Changing a nanobody against a DUF5655 domain-containing protein

The target is a DUF5655 domain-containing protein from Spirochaetia: MDIQTFFASFPESYKIYLVVNEVIDALGPSVVQITTSQIRYTASHHFAYLWIPGRYQKGRVAPLVLSIPLPYVDATVEWKEVVEVSPKVFMHHKELWTSSDLDHRLVHILRSSYAQ

The starting nanobody, numbered sequentially rather than by an antibody scheme, is: QVQLQESGGGLVEAGGSLRLSCLGSGLIFSSYTMGWFRQAPGKEREFVASIDSSGSSTNYADSVKGRFTISRDNAKNTVYLQMSSLKPEDTAVYYCAGYEWPIPLVWGQGTQVTVSS

All structures and effects of sequence changes described here are computer predictions, not measurements.

Problem: Does I28T compromise predicted recognition of the target?

Solution: No, predicted recognition improves. Neither isoleucine nor threonine at this CDR1 position keeps a steady contact with the target. Elsewhere, binder Glu100 gains packing against target Ser37, while binder Glu44 loses it against target Val82 and Phe90. These shifts do not clearly explain the gain. The variant becomes the parent, the best design so far and the basis for the next round.

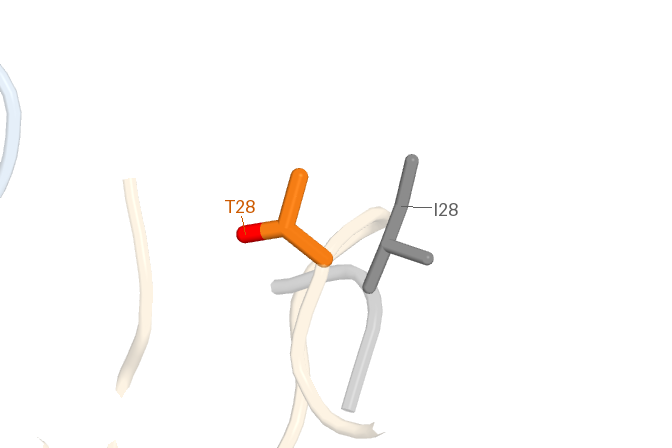
I28T, with the old side chain gray and the new one orange; target residues, blue in close-ups, are too distant to be drawn here. Each close-up shows one of several predicted models, with close polar atoms joined by dashes; the text counts only contacts that most of the models share.

Problem: Can E100D be regarded as beneficial for engagement of the target?

Solution: Yes, it is predicted to be beneficial. Glu100, in the binder's CDR3, hydrogen-bonds to Thr35, Ser37 and Gln38 in a target loop. Aspartate keeps these bonds, though it no longer packs against Thr35. Its shorter side chain may present the same carboxylate with less flexibility to give up on binding. Asp100 joins Thr28 in the parent.

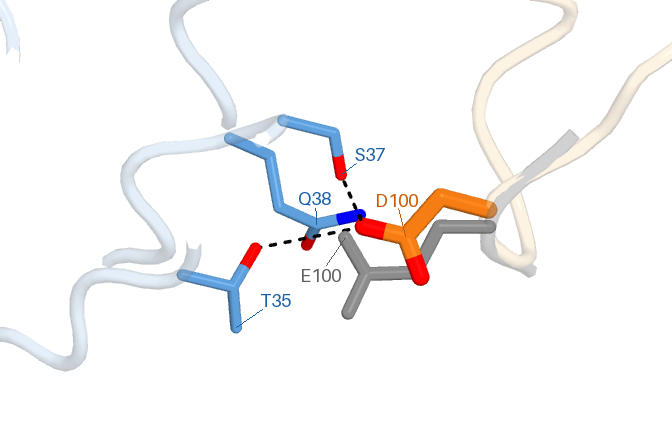
E100D with target Thr35, Ser37 and Gln38.

Problem: If we make L105I, do we lose affinity?

Solution: Yes, predicted affinity falls sharply. Leu105 in CDR3 rests against target Ser37 and the helix residue Tyr56, and makes a backbone hydrogen bond with target Gln57. Isoleucine keeps only the Tyr56 contact, and the binder shifts, losing the backbone bond between its Val2 and target Tyr56. Branching next to the backbone may fit this spot less well. The parent stays.

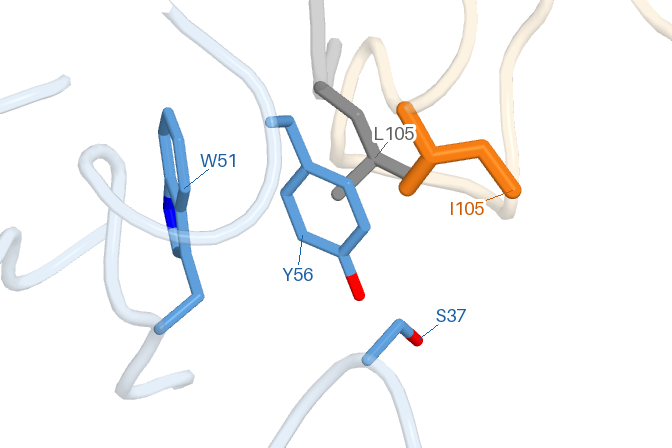
L105I with target Ser37, Trp51 and Tyr56.

Problem: Does the P104Q variant gain or lose affinity for the target?

Solution: It is predicted to lose a great deal. Pro104 in CDR3 lies against His93 on a target strand. With glutamine there is no reliable binding pose, so new contacts cannot be read. Proline's ring restricts the backbone and may hold the loop in a shape that suits the target. The parent keeps it.

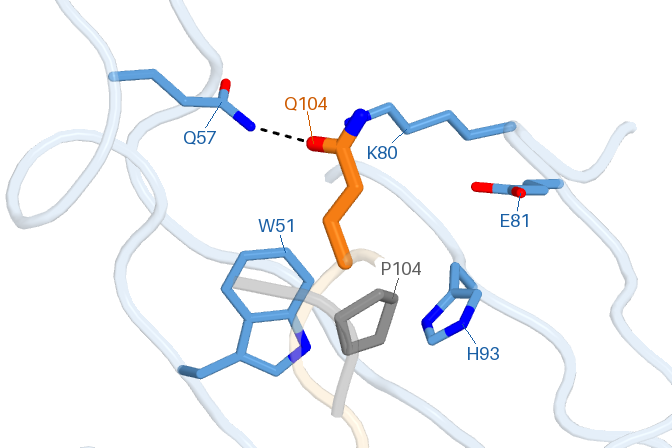
P104Q with target Trp51, Gln57, Lys80, Glu81 and His93.

Problem: Does I103T compromise recognition of the target?

Solution: Yes, predicted recognition is badly compromised. Ile103 in CDR3 sits against the aromatic strand residues Tyr49 and Trp51 of the target. Threonine still touches Trp51 and adds a hydrogen bond to target Gln38, but leaves Tyr49. The new bond apparently cannot repay the loss of nonpolar cover over these rings. Ile103 stays.

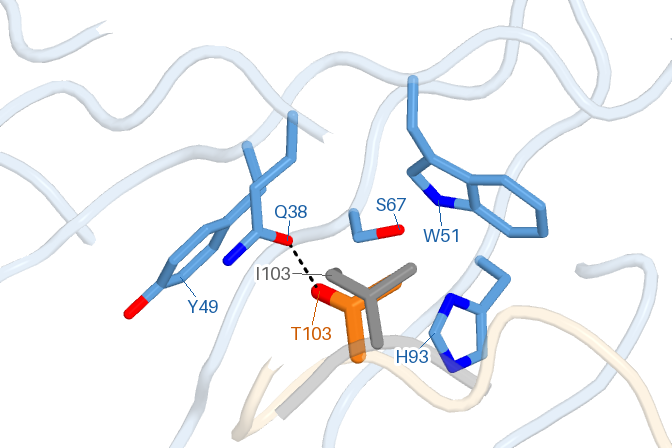
I103T with target Gln38, Tyr49, Trp51, Ser67 and His93.

Problem: Can P104F/L105K be regarded as beneficial for engagement of the target?

Solution: No, it is predicted to be highly detrimental. In the parent, these CDR3 residues meet target His93, Ser37, Tyr56 and Gln57, whereas the variant cannot be placed with confidence. Losing proline's rigidity or putting a charge where leucine packs could each be responsible, and this round cannot separate them. Neither change is kept.

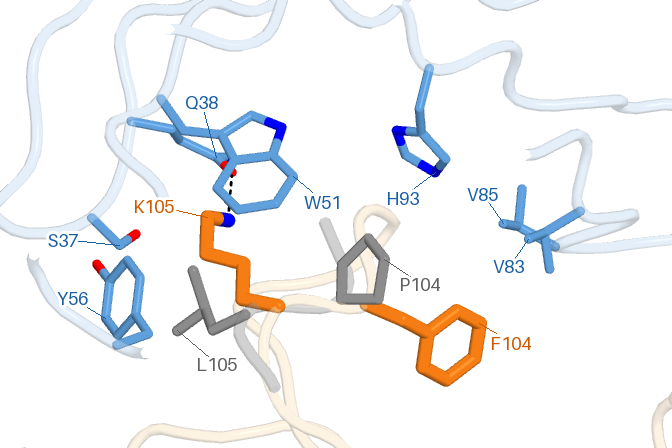
P104F/L105K with target Ser37, Gln38, Trp51, Tyr56, Val83, Val85 and His93.

Problem: If we make Y99S, do we lose affinity?

Solution: Yes, modelled affinity drops steeply. Tyr99 in CDR3 only grazes target Val85, and serine makes no lasting contact. Farther along the loop, Pro104 leaves target His93 and Leu105 loses its backbone bond to target Gln57, although binder Arg45 gains a salt bridge with target Glu81. This suggests that a bulky residue at 99 supports the loop from within the binder. The parent is unchanged.

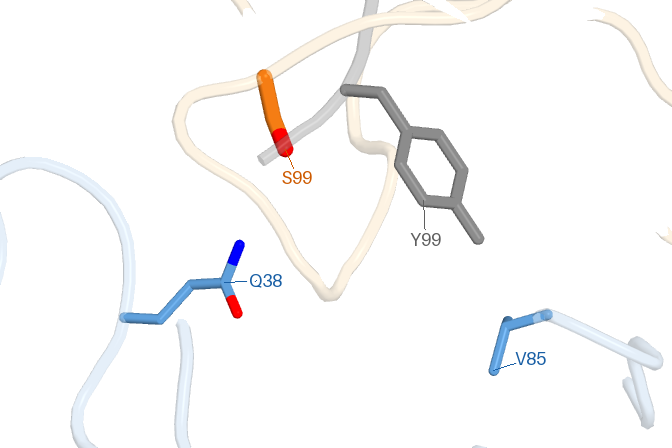
Y99S with target Gln38 and Val85.

Problem: Does the Y99G variant gain or lose affinity for the target?

Solution: It loses heavily in the prediction. Glycine gives up the light touch on target Val85, and the neighbors suffer too: binder Asp100 loses a hydrogen bond to target Gln38, and binder Trp101 comes off Val85. New contacts from the binder's framework do not compensate. As with serine, removing bulk probably leaves CDR3 less well supported. The change is dropped.

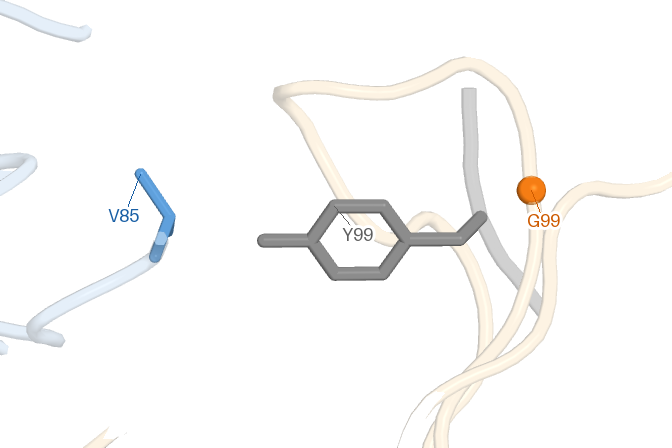
Y99G with target Val85.

Problem: Does P102F compromise recognition of the target?

Solution: Yes, computed recognition is much poorer. Pro102 in CDR3 fits against Tyr49 and Met91 on the target's strands, while phenylalanine leaves both for Val85. Binder Trp101 picks up contacts with target Thr35, Gln38 and Arg40, and binder Asp100 loses a hydrogen bond to Gln38. The larger ring seems to rearrange the loop at the expense of its original fit. Pro102 stays.

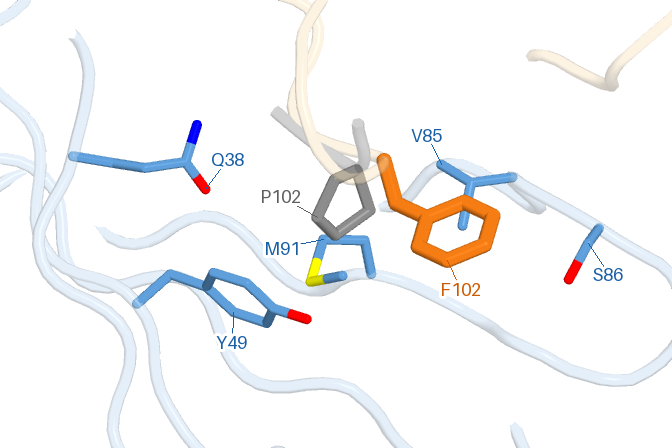
P102F with target Gln38, Tyr49, Val85, Ser86 and Met91.

Problem: Can P104W be regarded as beneficial for engagement of the target?

Solution: No, it is expected to be strongly detrimental. Despite its size, tryptophan finds no steady partner to replace proline's contact with target His93. In the binder's framework, Gln1 leaves target Lys58, Phe37 leaves target Val83, and Val2 loses its backbone bond to target Tyr56. Like the glutamine result, this points to a need for proline's compact, constrained shape. The parent stands.

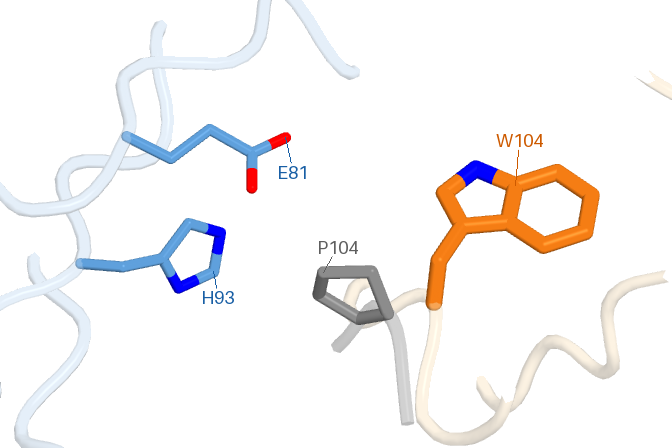
P104W with target Glu81 and His93.

Problem: If we make Y32D, do we lose affinity?

Solution: Yes, predicted affinity falls a long way. Tyr32 in CDR1 just brushes target Tyr56, and aspartate has no stable target contact. Binder Asp100 loses packing against target Gln38, while binder Val106 gains it against target Gln57. Such small differences hardly explain the result, though a charge in place of the ring might disturb packing within the binder. Asp32 is not kept.

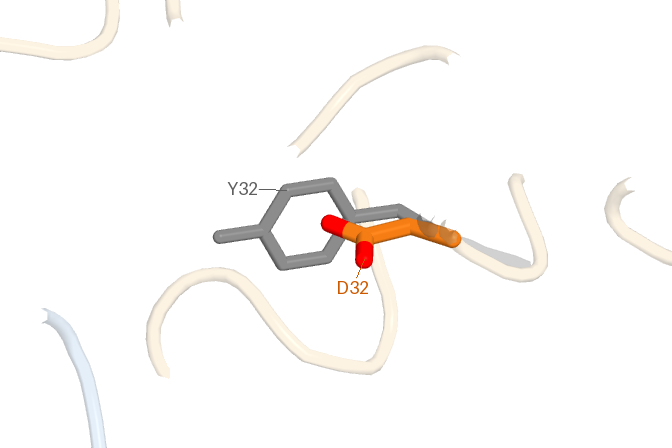
Y32D, with the old binder laid onto the new pose and no target residue near enough to draw.

Problem: Does the D100N variant gain or lose affinity for the target?

Solution: It loses much of its predicted affinity. Aspartate's hydrogen bonds to target Thr35, Ser37 and Gln38 give way to a complex with no dependable pose. Asparagine is nearly the same size, but it is neutral and replaces an accepting oxygen with a donating amide group. The target loop therefore appears to prefer a carboxylate. Asp100 stays.

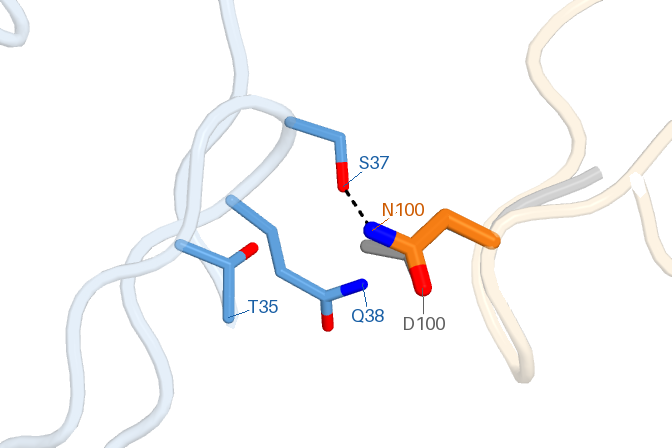
D100N with target Thr35, Ser37 and Gln38.

Problem: Does W101F/P104Y compromise recognition of the target?

Solution: Yes, modelled recognition suffers greatly. In CDR3, Phe101 touches target Val85 just as tryptophan does, while Tyr104 trades proline's partner, target His93, for Val83. Binder Phe37 loses its own contact with Val83, and binder Gln1 and Glu44 lose contacts too. Earlier rounds make the missing proline a suspect, but the effect of W101F alone is unknown. Both changes are dropped.

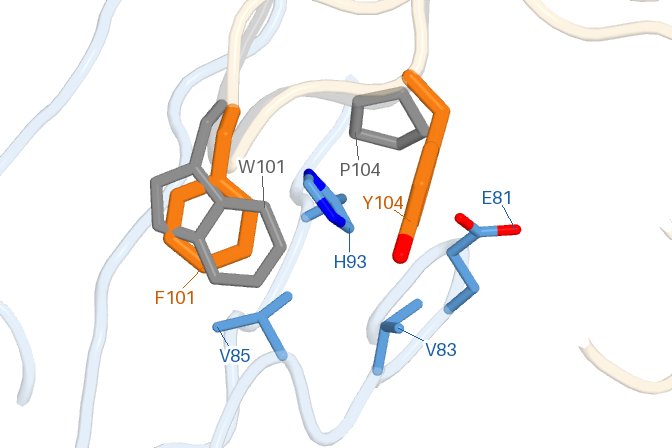
W101F/P104Y with target Glu81, Val83, Val85 and His93.

Problem: Can Y32L/Y99L be regarded as beneficial for engagement of the target?

Solution: Yes, the pair is predicted to be beneficial. The tyrosines in CDR1 and CDR3 lightly touch target Tyr56 and Val85, respectively, and neither leucine contacts the target steadily. Binder Gln1 now packs against target Tyr56, and binder Val106 against target Gln57. Unlike aspartate at 32, or serine and glycine at 99, leucine retains nonpolar bulk, which may help the loops settle. Neither change can be credited alone, and both enter the parent.

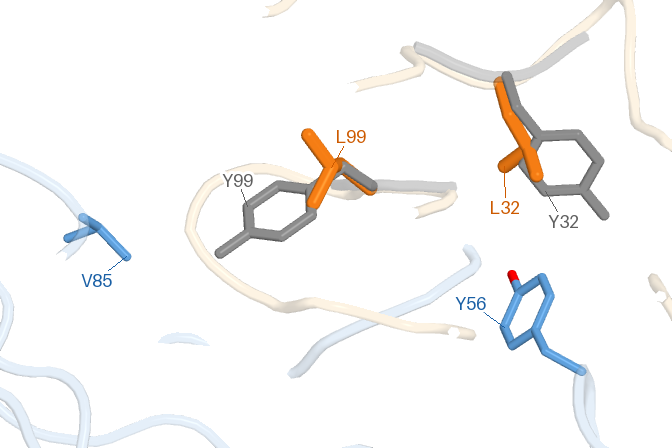
Y32L/Y99L with target Tyr56 and Val85.

Problem: If we make D100P, do we lose affinity?

Solution: Yes, computed affinity drops severely, and no trustworthy pose emerges. Proline's side chain cannot make aspartate's hydrogen bonds to target Thr35, Ser37 and Gln38. It also lacks a backbone NH and may bend CDR3 unfavorably. The rigidity that seems useful at 102 and 104 does not substitute for polar bonding here. The parent keeps Asp100.

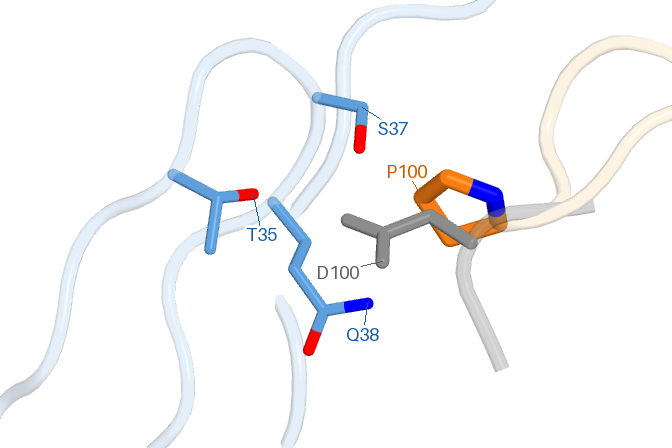
D100P, with the variant laid onto the parent's pose, beside target Thr35, Ser37 and Gln38.

Problem: In the parent that now carries Leu32 and Leu99, does L105I gain or lose affinity?

Solution: It loses predicted affinity, though less severely than before. This time Ile105 keeps the backbone bond to target Gln57 and the packing against target Tyr56, and also reaches target Trp51. It again loses leucine's contact with target Ser37. That recurring loss suggests leucine's shape better suits the space between Ser37 and Tyr56. Leu105 stays.

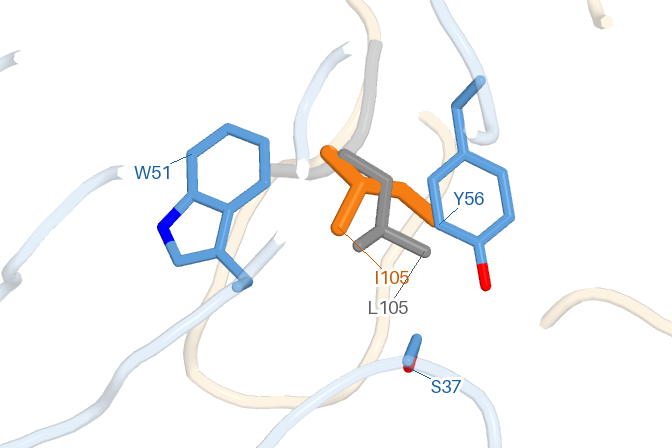
L105I with target Ser37, Trp51 and Tyr56.

Problem: Does D100S/L105F compromise recognition of the target?

Solution: Yes, predicted recognition is far weaker. Binder Ser100 still hydrogen-bonds to target Ser37 and Gln38, but loses aspartate's bond to Thr35 and its packing. Binder Phe105 keeps target Tyr56 and Gln57 but exchanges Ser37 for Trp51, and binder Pro104 leaves target His93. Either the missing carboxylate or the larger ring could account for the loss. Neither is adopted.

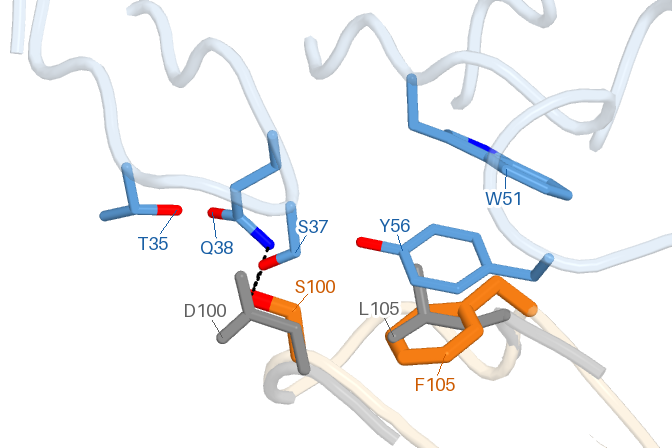
D100S/L105F with target Thr35, Ser37, Gln38, Trp51 and Tyr56.

The best design carries I28T/Y32L/Y99L/E100D, has a confidently modelled interface, and is predicted to bind far better than the starting nanobody. Its sequence is: QVQLQESGGGLVEAGGSLRLSCLGSGLTFSSLTMGWFRQAPGKEREFVASIDSSGSSTNYADSVKGRFTISRDNAKNTVYLQMSSLKPEDTAVYYCAGLDWPIPLVWGQGTQVTVSS

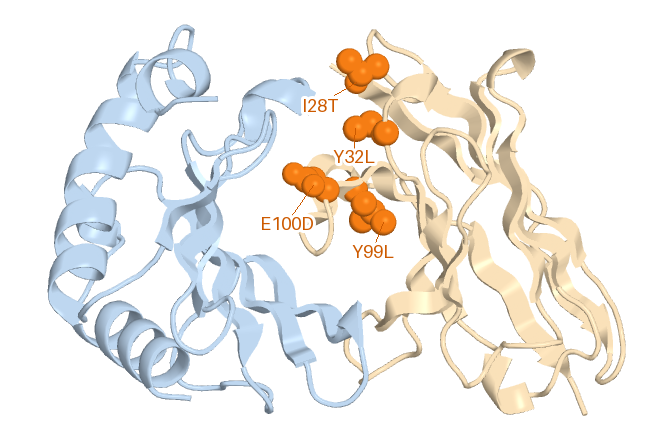
The final complex, with the target pale blue, the binder pale orange and the side chains that differ from the start as orange spheres.

The predictions favor a binder whose CDR3 pairs a polar anchor with closely fitted nonpolar residues. Position 100 wants a carboxylate, preferably aspartate, facing target Thr35, Ser37 and Gln38. Pro102 and Ile103 cover the target's Tyr49, Met91 and Trp51, Pro104 meets target His93, and Leu105 fits against target Ser37 and Tyr56. Binder Trp101 rests on target Val85, though it is never varied alone.

The framework also contributes in the model, but is untested. The binder's first residues meet the target from Gly54 to Lys58, Arg45 and Phe47 make backbone bonds with target Glu84, and Phe37 and Trp107 touch target Val83 and Glu81. At the margins, the predictions favor threonine at binder position 28 and leucines together at 32 and 99.

They weigh against neutral residues at 100, replacing either CDR3 proline, a polar residue at 103, isoleucine at 105, very small residues at 99 and aspartate at 32. Against this target, a larger side chain or an added hydrogen bond seems to count for less than preserving the fit of CDR3.